# Designing a helical minibinder for a cyanobacterial MscS domain protein

The site on this target, a mechanosensitive ion channel MscS domain-containing protein from Cyanophyceae, poses a problem of mixed chemistry. Its strands and loops place nonpolar side chains among acidic and basic ones, so a binder has to cover greasy surface without stranding charged groups away from water or a partner. The binder here is an 89-residue miniprotein with three helices. All structures and binding effects below are predictions from computation, and none is an experimental finding.

Target sequence: MISSNLQAERDALLAKLAEIRNSGPVAPANVKIHPDFLSPKSWMLIQTDLPMKERYLGLHGSEKYRDWEARIRRRDQIQELEKQLAIVEELIERQANMERLFTELPSSIDCGDIVEVGGQRYRVEDVGFKYLRLVDPDGKVTRCEITQAQLVGKS

Starting binder sequence: MSEKERKEELLEEARKKARRLKILTDLAAEKVEDPELKKLLEPIEEIKDEAVKALEAIKASDEPYLEELEELIAGFEKMIEEAEDIRRQ

A model of the two together, with the target as the first chain:
């Protein structure tokens, strides 16, 4: 059973991502804004490629400045949420795999059954979570992991 | 073109190069993780600062200083290429 808390967290992250993506344009990964140190109120729009490209954006607080600042903020928020979502989805996958492995354990081996381990036959005296307690024909007790035993006779 | 008009043209070109260089050195300082490469940015920043002071002095003068302006522009271009090379590493 996948944890309901992990599913709820995944759904919340997806909802936040959708909200941000629907709130406006998102800046490309290679775009930043940078102040013009020769004109302190002025901002430049830059493409961080090799070679770098730059162009005048506008004054601090201007419509163009506010638009691009918001696009960059949305991009950065999305990147952070996508990192969190990837972690949650990994945990969901690992939990599902563990549950499948427990569900696919062999049909129950019961007390009194005959199993074969390493070519030797034993009667099952006790069934634990991970181990069997076995008795050989001479009455000697031993144990093995359940996965090491093959059922050869029901009692 | 008069010497005064040429001077103003070269001053504007030099300012554009200085702006470009500052952006490049800030990008390099932010992105480059190797501390030895980051140290290469320090002399570039110092030379840029001195060149900007020279531009301001030339702008305040009545003399054209055209040859000096051309030398400053060439220096900025060289530093711009060095900053881009650092970013490539």
């Amino acid at each position: 059973m996948i944890s309901s808390n992990l599913q709820a967290e995944r759904d919340a992250l997806l909802a936040k991502l959708a909200e941000i993506r629907n709130s406006g344009p998102v800046a490309p990964a290679n775009v930043k804004i940078h102040p013009d140190f020769l004109s302190p109120k002025s901002w430049m729009l830059i493409q961080t490629d090799l070679p770098m490209k730059e162009r005048y954006l506008g004054l601090h607080g201007s419509e163009k400045y506010r638009d691009w600042e918001a696009r960059i903020r949305r991009r950065d928020q999305i990147q952070e949420l996508e990192k969190q979502l990837a972690i949650v989805e990994e945990l969901i996958e690992r939990q599902a795999n563990m549950e499948r492995l427990f569900t696919e354990l062999p049909s129950s081996i019961d007390c009194g059954d005959i199993v074969e381990v390493g070519g030797q036959r034993y009667r099952v005296e006790d069934v634990g979570f991970k181990y069997l307690r076995l008795v050989d024909p001479d009455g000697k007790v031993t144990r093995c992991e359940i996965t090491q035993a093959q059922l050869v006779g029901k009692s | 073109m008069s010497e005064k008009e040429r001077k103003e043209e070269l001053l504007e070109e030099a300012r554009k190069k200085a702006r470009r260089l500052k952006i490049l050195t800030d990008l390099a300082a932010e992105k480059v993780e190797d501390p030895e490469l980051k140290k290469l940015l320090e002399p570039i920043e110092e030379i840029k600062d001195e060149a900007v002071k020279a531009l301001e002095a030339i702008k305040a003068s009545d003399e054209p200083y055209l040859e000096e302006l051309e030398e400053l522009i060439a220096g900025f271009e060289k530093m711009i290429e060095e900053a881009e090379d650092i970013r490539r590493q």

Each candidate is made from the baseline, the best design so far, and is compared with it. The starting design serves as the first baseline, although it cannot be placed reliably on the target.

## Positions across the three helices

The first candidate, L24H in binder helix 1, is predicted to impair binding. It trades a nonpolar leucine for a more polar ring that is generally less suited to a helix. Neither version has a dependable position on the target, so no contact can account for the difference. The starting design remains the baseline.

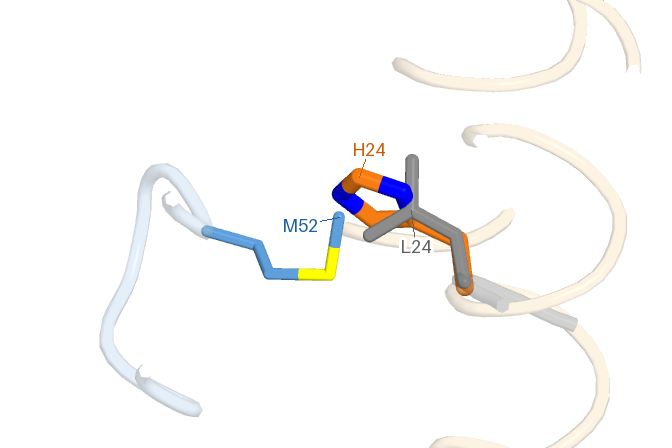
The binder's L24H mutation is shown with target Met52, with the old side chain in gray, the new one in orange and the target in blue. Dashes in these pictures mark polar contacts in a single prediction; the text counts only contacts that most of the models share.

E84L, in helix 3, underperforms in silico. Leucine removes a negative charge and adds nonpolar surface, but the binding mode stays unresolved and offers no structural explanation. The binder keeps Glu84.

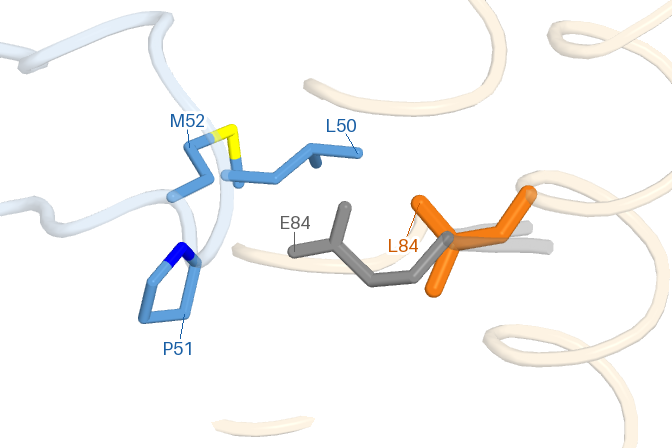
E84L is shown with target Leu50, Pro51 and Met52.

With D49K in helix 2, the design is expected to be a stronger binder. The complex now has a well-defined arrangement, yet binder Lys49 makes no lasting contact with the target. The benefit is presumably indirect: reversing a charge on this acid-rich binder may ease repulsion within it or alter its overall attraction to the target. D49K enters the baseline.

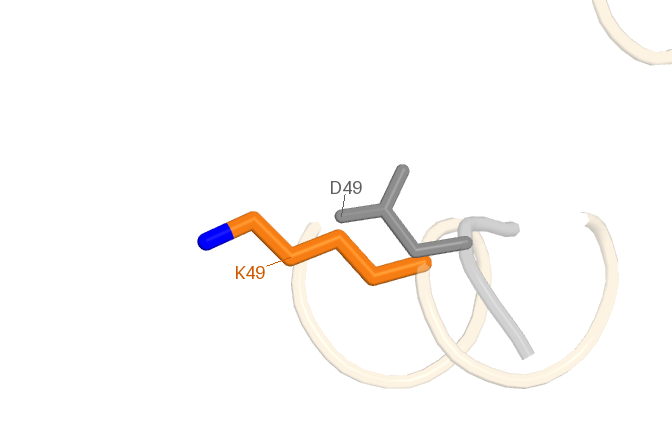
D49K is shown with no target residue close enough to draw.

## The target's loop at Leu50 and its neighbors

K49D+R87M is computed to be unfavorable. In the baseline, Arg87 of binder helix 3 hydrogen-bonds to the backbone of target Thr48 and Asp49 and rests against target Leu50. Methionine keeps the leucine contact, which binder Glu84 now shares, but cannot donate those hydrogen bonds. Binder Arg19 also loses its salt bridge to target Glu54, and binder Arg20 loses its packing and backbone hydrogen bond with target Met52. The restored binder Asp49 has no steady target partner, but it undoes a favorable mutation, so the decline cannot be assigned to methionine. Neither change is kept.

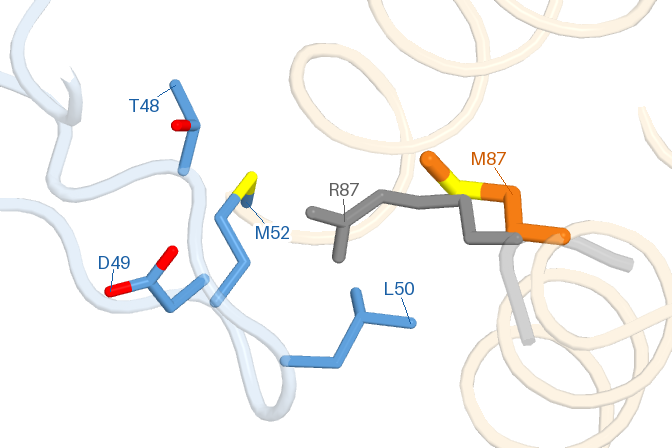
R87M is shown with target Thr48, Asp49, Leu50 and Met52.

The L24A+R87F candidate is expected to be a much weaker binder. Alanine shortens a binder side chain that lies against target Met52, while phenylalanine removes the groups that bond to the loop backbone. The binder no longer settles into a reliable position, so the new contacts cannot be read. Either mutation or both could be responsible, and the baseline stands.

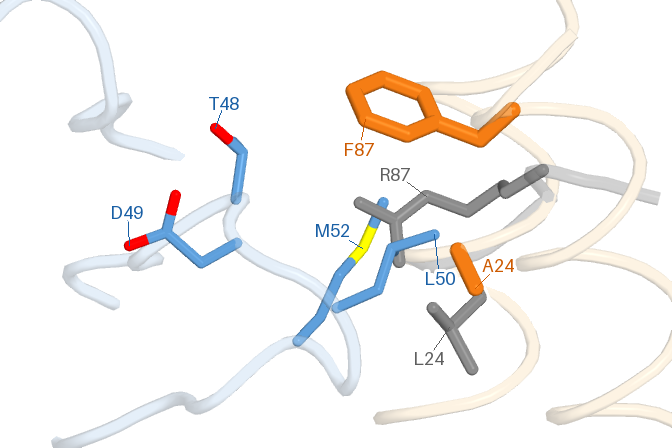
L24A+R87F is shown with target Thr48, Asp49, Leu50 and Met52.

R87Y on its own is predicted to impair binding. Tyrosine still touches target Leu50, but its hydroxyl does not take over arginine's backbone hydrogen bonds. Contacts along binder helix 1 change too. Arg19 gives up its salt bridge with target Glu54 and meets target Leu38, Arg20 loses its hydrogen bond to target Met52, Leu27 leaves target Thr48, and Asp26 gains packing against target His34. One reading is that a rigid ring fits beside the loop less easily than a flexible chain and shifts how the binder sits. The binder retains Arg87.

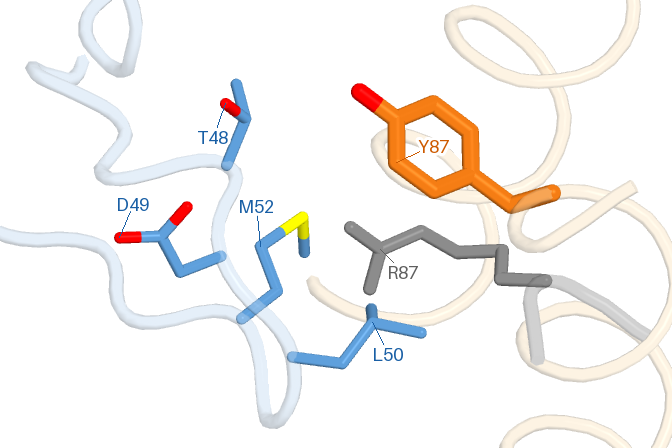
R87Y is shown with target Thr48, Asp49, Leu50 and Met52.

## Helix 1 against target Phe37 and Leu38

K22R, in helix 1, outperforms the baseline in silico. Both side chains lie against target Phe37, but arginine ends in a flat guanidinium group, which may suit an aromatic ring better than lysine's compact tip. Nearby, binder Arg19 shifts its packing from target Asp36 to target Leu38, and binder Ile23 loses touch with target Met44. K22R is carried forward alongside D49K.

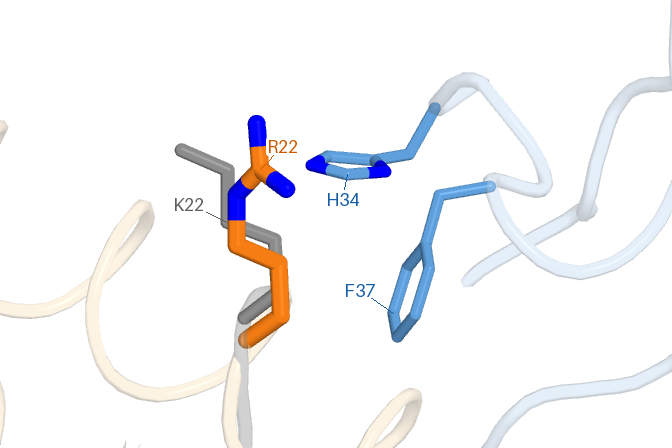
K22R is shown with target His34 and Phe37.

R15K+A28G, both in helix 1, is computed to be strongly unfavorable. In the baseline, binder Arg15 leans on target Leu38, while binder Ala28 has no consistent target contact. After the mutations, the model gives no trustworthy placement. Glycine tends to destabilize helices and could loosen this one, although the pair does not separate that effect from the lysine's. The candidate is set aside.

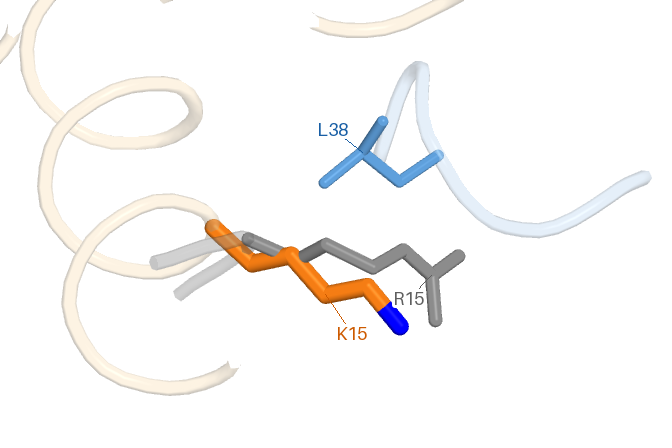
R15K is shown with target Leu38.

R15T alone is predicted to impair binding severely. Threonine still reaches target Leu38, and binder Ile23 even regains target Met44, so the contacts do not explain a loss this large. A short side chain branched near the backbone may support the helix less well, and the missing positive charge may matter too. The baseline is unchanged.

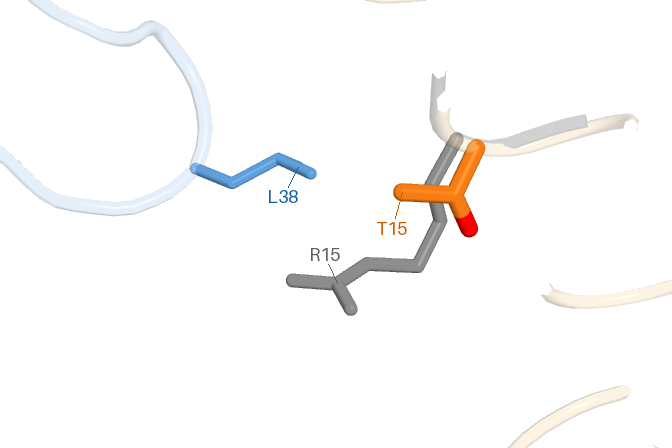
R15T is shown with target Leu38.

The candidate carrying R15K+K48L is expected to be a stronger binder. Binder Lys15 preserves the contact with target Leu38. In helix 2, where Lys48 has no steady target partner, the new Leu48 just grazes target Phe37. Binder Arg19 moves its packing from target Leu38 back to target Asp36, and binder Ile23 picks up target Met44 and Glu54.

Leucine may extend the nonpolar surface around the phenyl ring, but neither mutation is tested alone. The result does show that lysine can be accommodated at position 15, which casts more suspicion on glycine in R15K+A28G. Both R15K and K48L join the baseline.

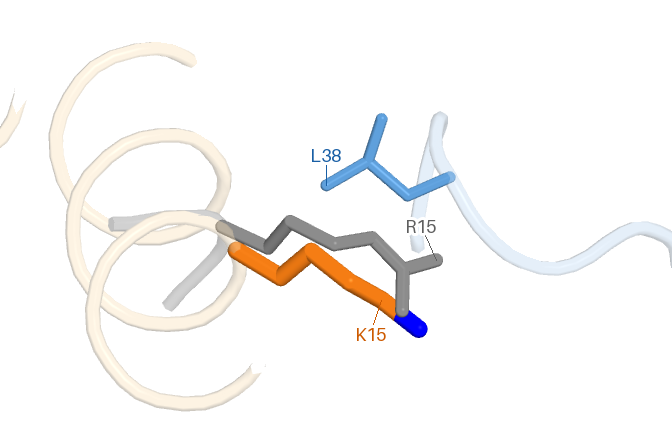
R15K is shown beside target Leu38.

## The target's strands and the adjoining loop

D26F+R87E underperforms by a wide margin in silico. Asp26 of binder helix 1 touches and hydrogen-bonds to target His34 in the baseline, and a phenylalanine side chain cannot form that bond. Glutamate at binder position 87 brings a negative charge toward the loop containing target Asp49, where it could be repelled. Both are plausible costs, but the complex becomes too uncertain to inspect, and both mutations are dropped.

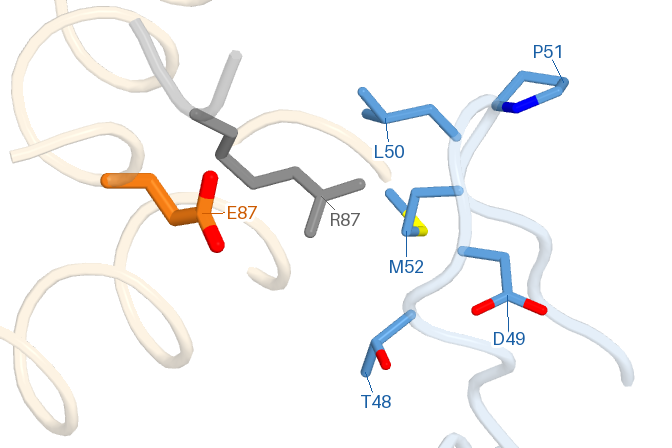
R87E is shown with target Thr48, Asp49, Leu50, Pro51 and Met52.

T25I+K59E is predicted to improve binding. Neither position, in helices 1 and 2 respectively, holds a contact with the target before or after. The differences appear elsewhere on binder helix 1: Ala18 meets target Phe37, Arg19 adds target Leu38, and Leu27 moves from target Met52 to target Ile46. Binder Asp26 stops packing against target His34 but keeps its hydrogen bond. The mutations may adjust the binder's internal packing or charge balance, and with it the seating of helix 1. Their separate contributions are unknown, and both are carried forward.

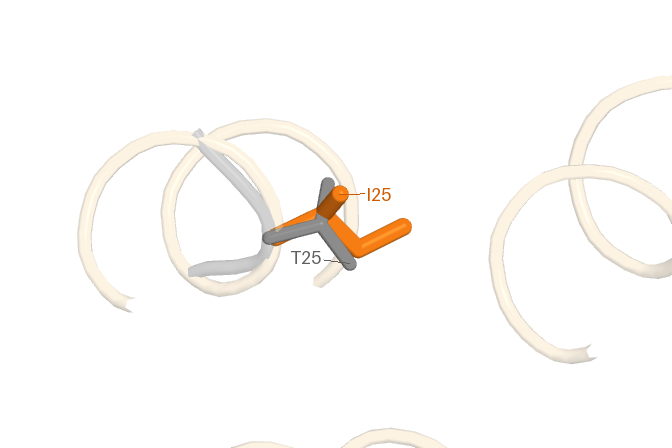
T25I is shown with no target residue near enough to draw.

R87M, now by itself, is computed to be about neutral. Methionine loses the hydrogen bonds to the backbone of target Thr48 and Asp49 but stays against target Leu50, joined there by binder Glu84. Binder Leu27 loses target Ile46, and binder Leu48 loses target Phe37. The loop hydrogen bonds therefore seem dispensable in this background, perhaps because flexible nonpolar packing compensates. This also points toward K49D as the liability in K49D+R87M, although the baseline differs. With no clear gain, the binder keeps Arg87.

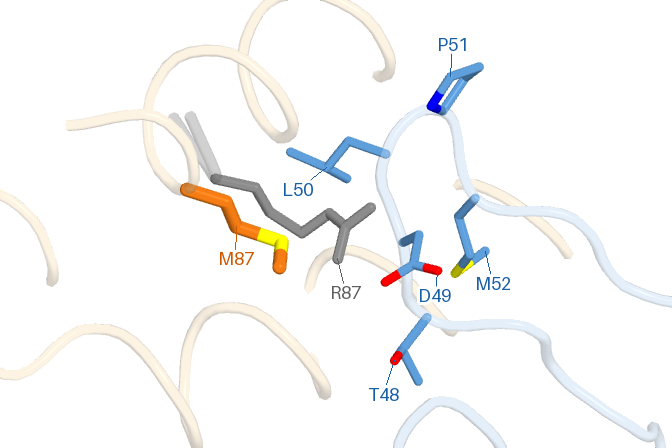
R87M is shown with target Thr48, Asp49, Leu50, Pro51 and Met52.

P35E+R87M leaves predicted binding essentially unchanged. Position 35, in binder helix 2, makes no persistent target contact as proline or glutamate. Binder Met87 again forgoes the backbone hydrogen bonds and shares target Leu50 with binder Glu84. Binder Asp26 regains packing against target His34, while binder Leu27 loses target Ile46. Since R87M alone fares similarly, replacing the proline appears to matter little. Neither mutation is adopted.

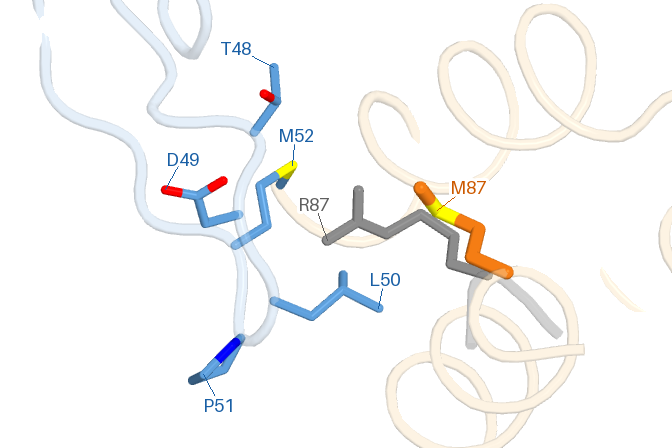
R87M is shown beside target Thr48, Asp49, Leu50, Pro51 and Met52.

## Side chains facing the target's Phe37 loop

With R22F, the design is expected to be a far weaker binder. The new ring still contacts target Phe37, but binder Ala18 and Leu48 both lose that residue, while binder Leu27 regains target Met52. Pairing aromatic rings is often favorable, yet here the stiffer side chain may displace the other residues that surround the target's ring. It also gives up a possible cation–π attraction, which both lysine and arginine can offer. Arg22 stays in the baseline.

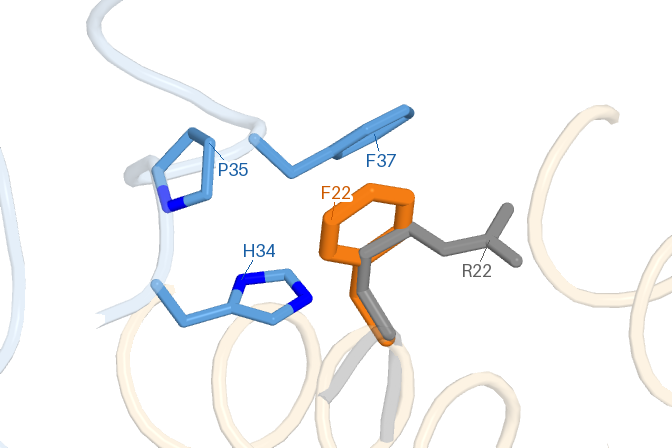
R22F is shown with target His34, Pro35 and Phe37.

K15V underperforms in silico. Valine maintains the contact with target Leu38, but binder Ala18 leaves target Phe37 and binder Arg19 leaves target Leu38. Further along the helix, Asp26 gains packing against target His34 and Leu27 against target Met52. Like threonine, valine is short, uncharged and β-branched, which suggests that merely touching the target's leucine is not enough. Length, charge and helix preference could each contribute. The binder keeps Lys15.

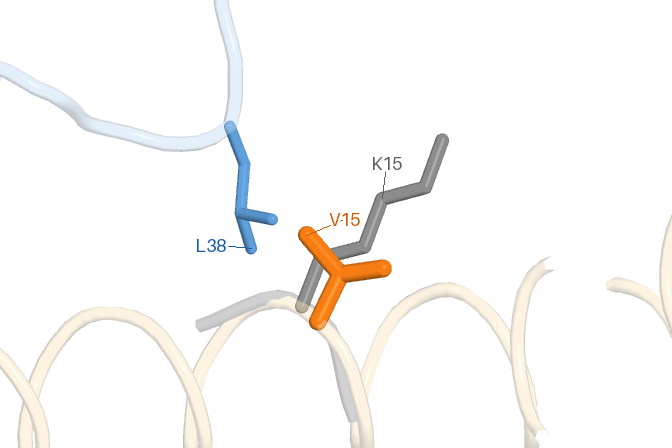
K15V is shown with target Leu38.

## The assembled interface

The best design is the baseline established by T25I+K59E. It carries R15K+K22R+T25I+K48L+D49K+K59E, has a confidently modelled interface, and is expected to be a much stronger binder than the starting design.

Final binder sequence: MSEKERKEELLEEAKKKARRLRILIDLAAEKVEDPELKKLLEPIEEILKEAVKALEAIEASDEPYLEELEELIAGFEKMIEEAEDIRRQ

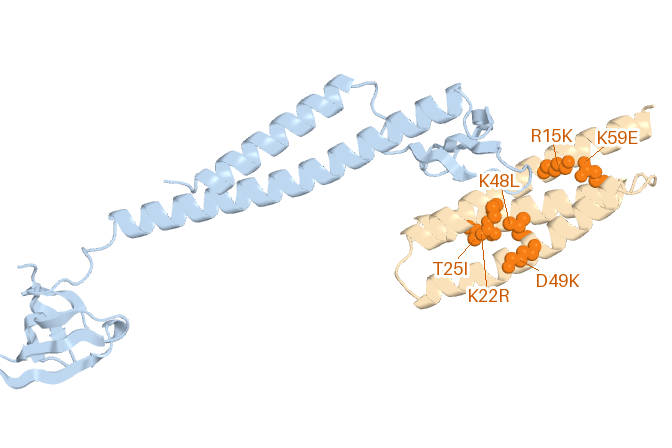
The whole final complex is shown with the target in pale blue, the binder in pale orange and the side chains that differ from the start as orange spheres.

The predictions favor a binder whose helix 1 lays nonpolar side chains across the target's strands and flanks them with polar partners. Binder Ile23 sits centrally, against target His34, Met44, Ile46, Met52 and Glu54. Binder Leu24 covers target Met52, and binder Leu27 meets target Ile46 and Thr48. Around them, binder Arg19, Arg20 and Glu30 form salt bridges with target Asp36, Glu54 and Lys32 respectively, and binder Asp26 hydrogen-bonds to target His34. Most of these roles rest on the modelled structure alone, without a mutation to test them.

At target Phe37 and Leu38, the predictions favor long, positively charged side chains: arginine at binder position 22, and lysine or arginine at 15. Binder Ala18, Leu48 and Val52 supply nonpolar surface around the target's phenyl ring. On helix 3, binder Glu84 touches target Pro51 and hydrogen-bonds to the backbone of target Met52, while binder Arg87 and Arg88 lie against target Leu50. A long, flexible side chain suits position 87, where arginine and methionine fare about equally. Outside the contact surface, the predictions favor binder Lys49 and the pair of Ile25 and Glu59.

The single changes computed to be unfavorable are threonine or valine at binder position 15, phenylalanine at 22, tyrosine at 87 and, in the starting design, histidine at 24 or leucine at 84. Alanine at 24, phenylalanine at 26, glycine at 28, and phenylalanine or glutamate at 87 also call for caution, although the predictions against them come only from paired mutations.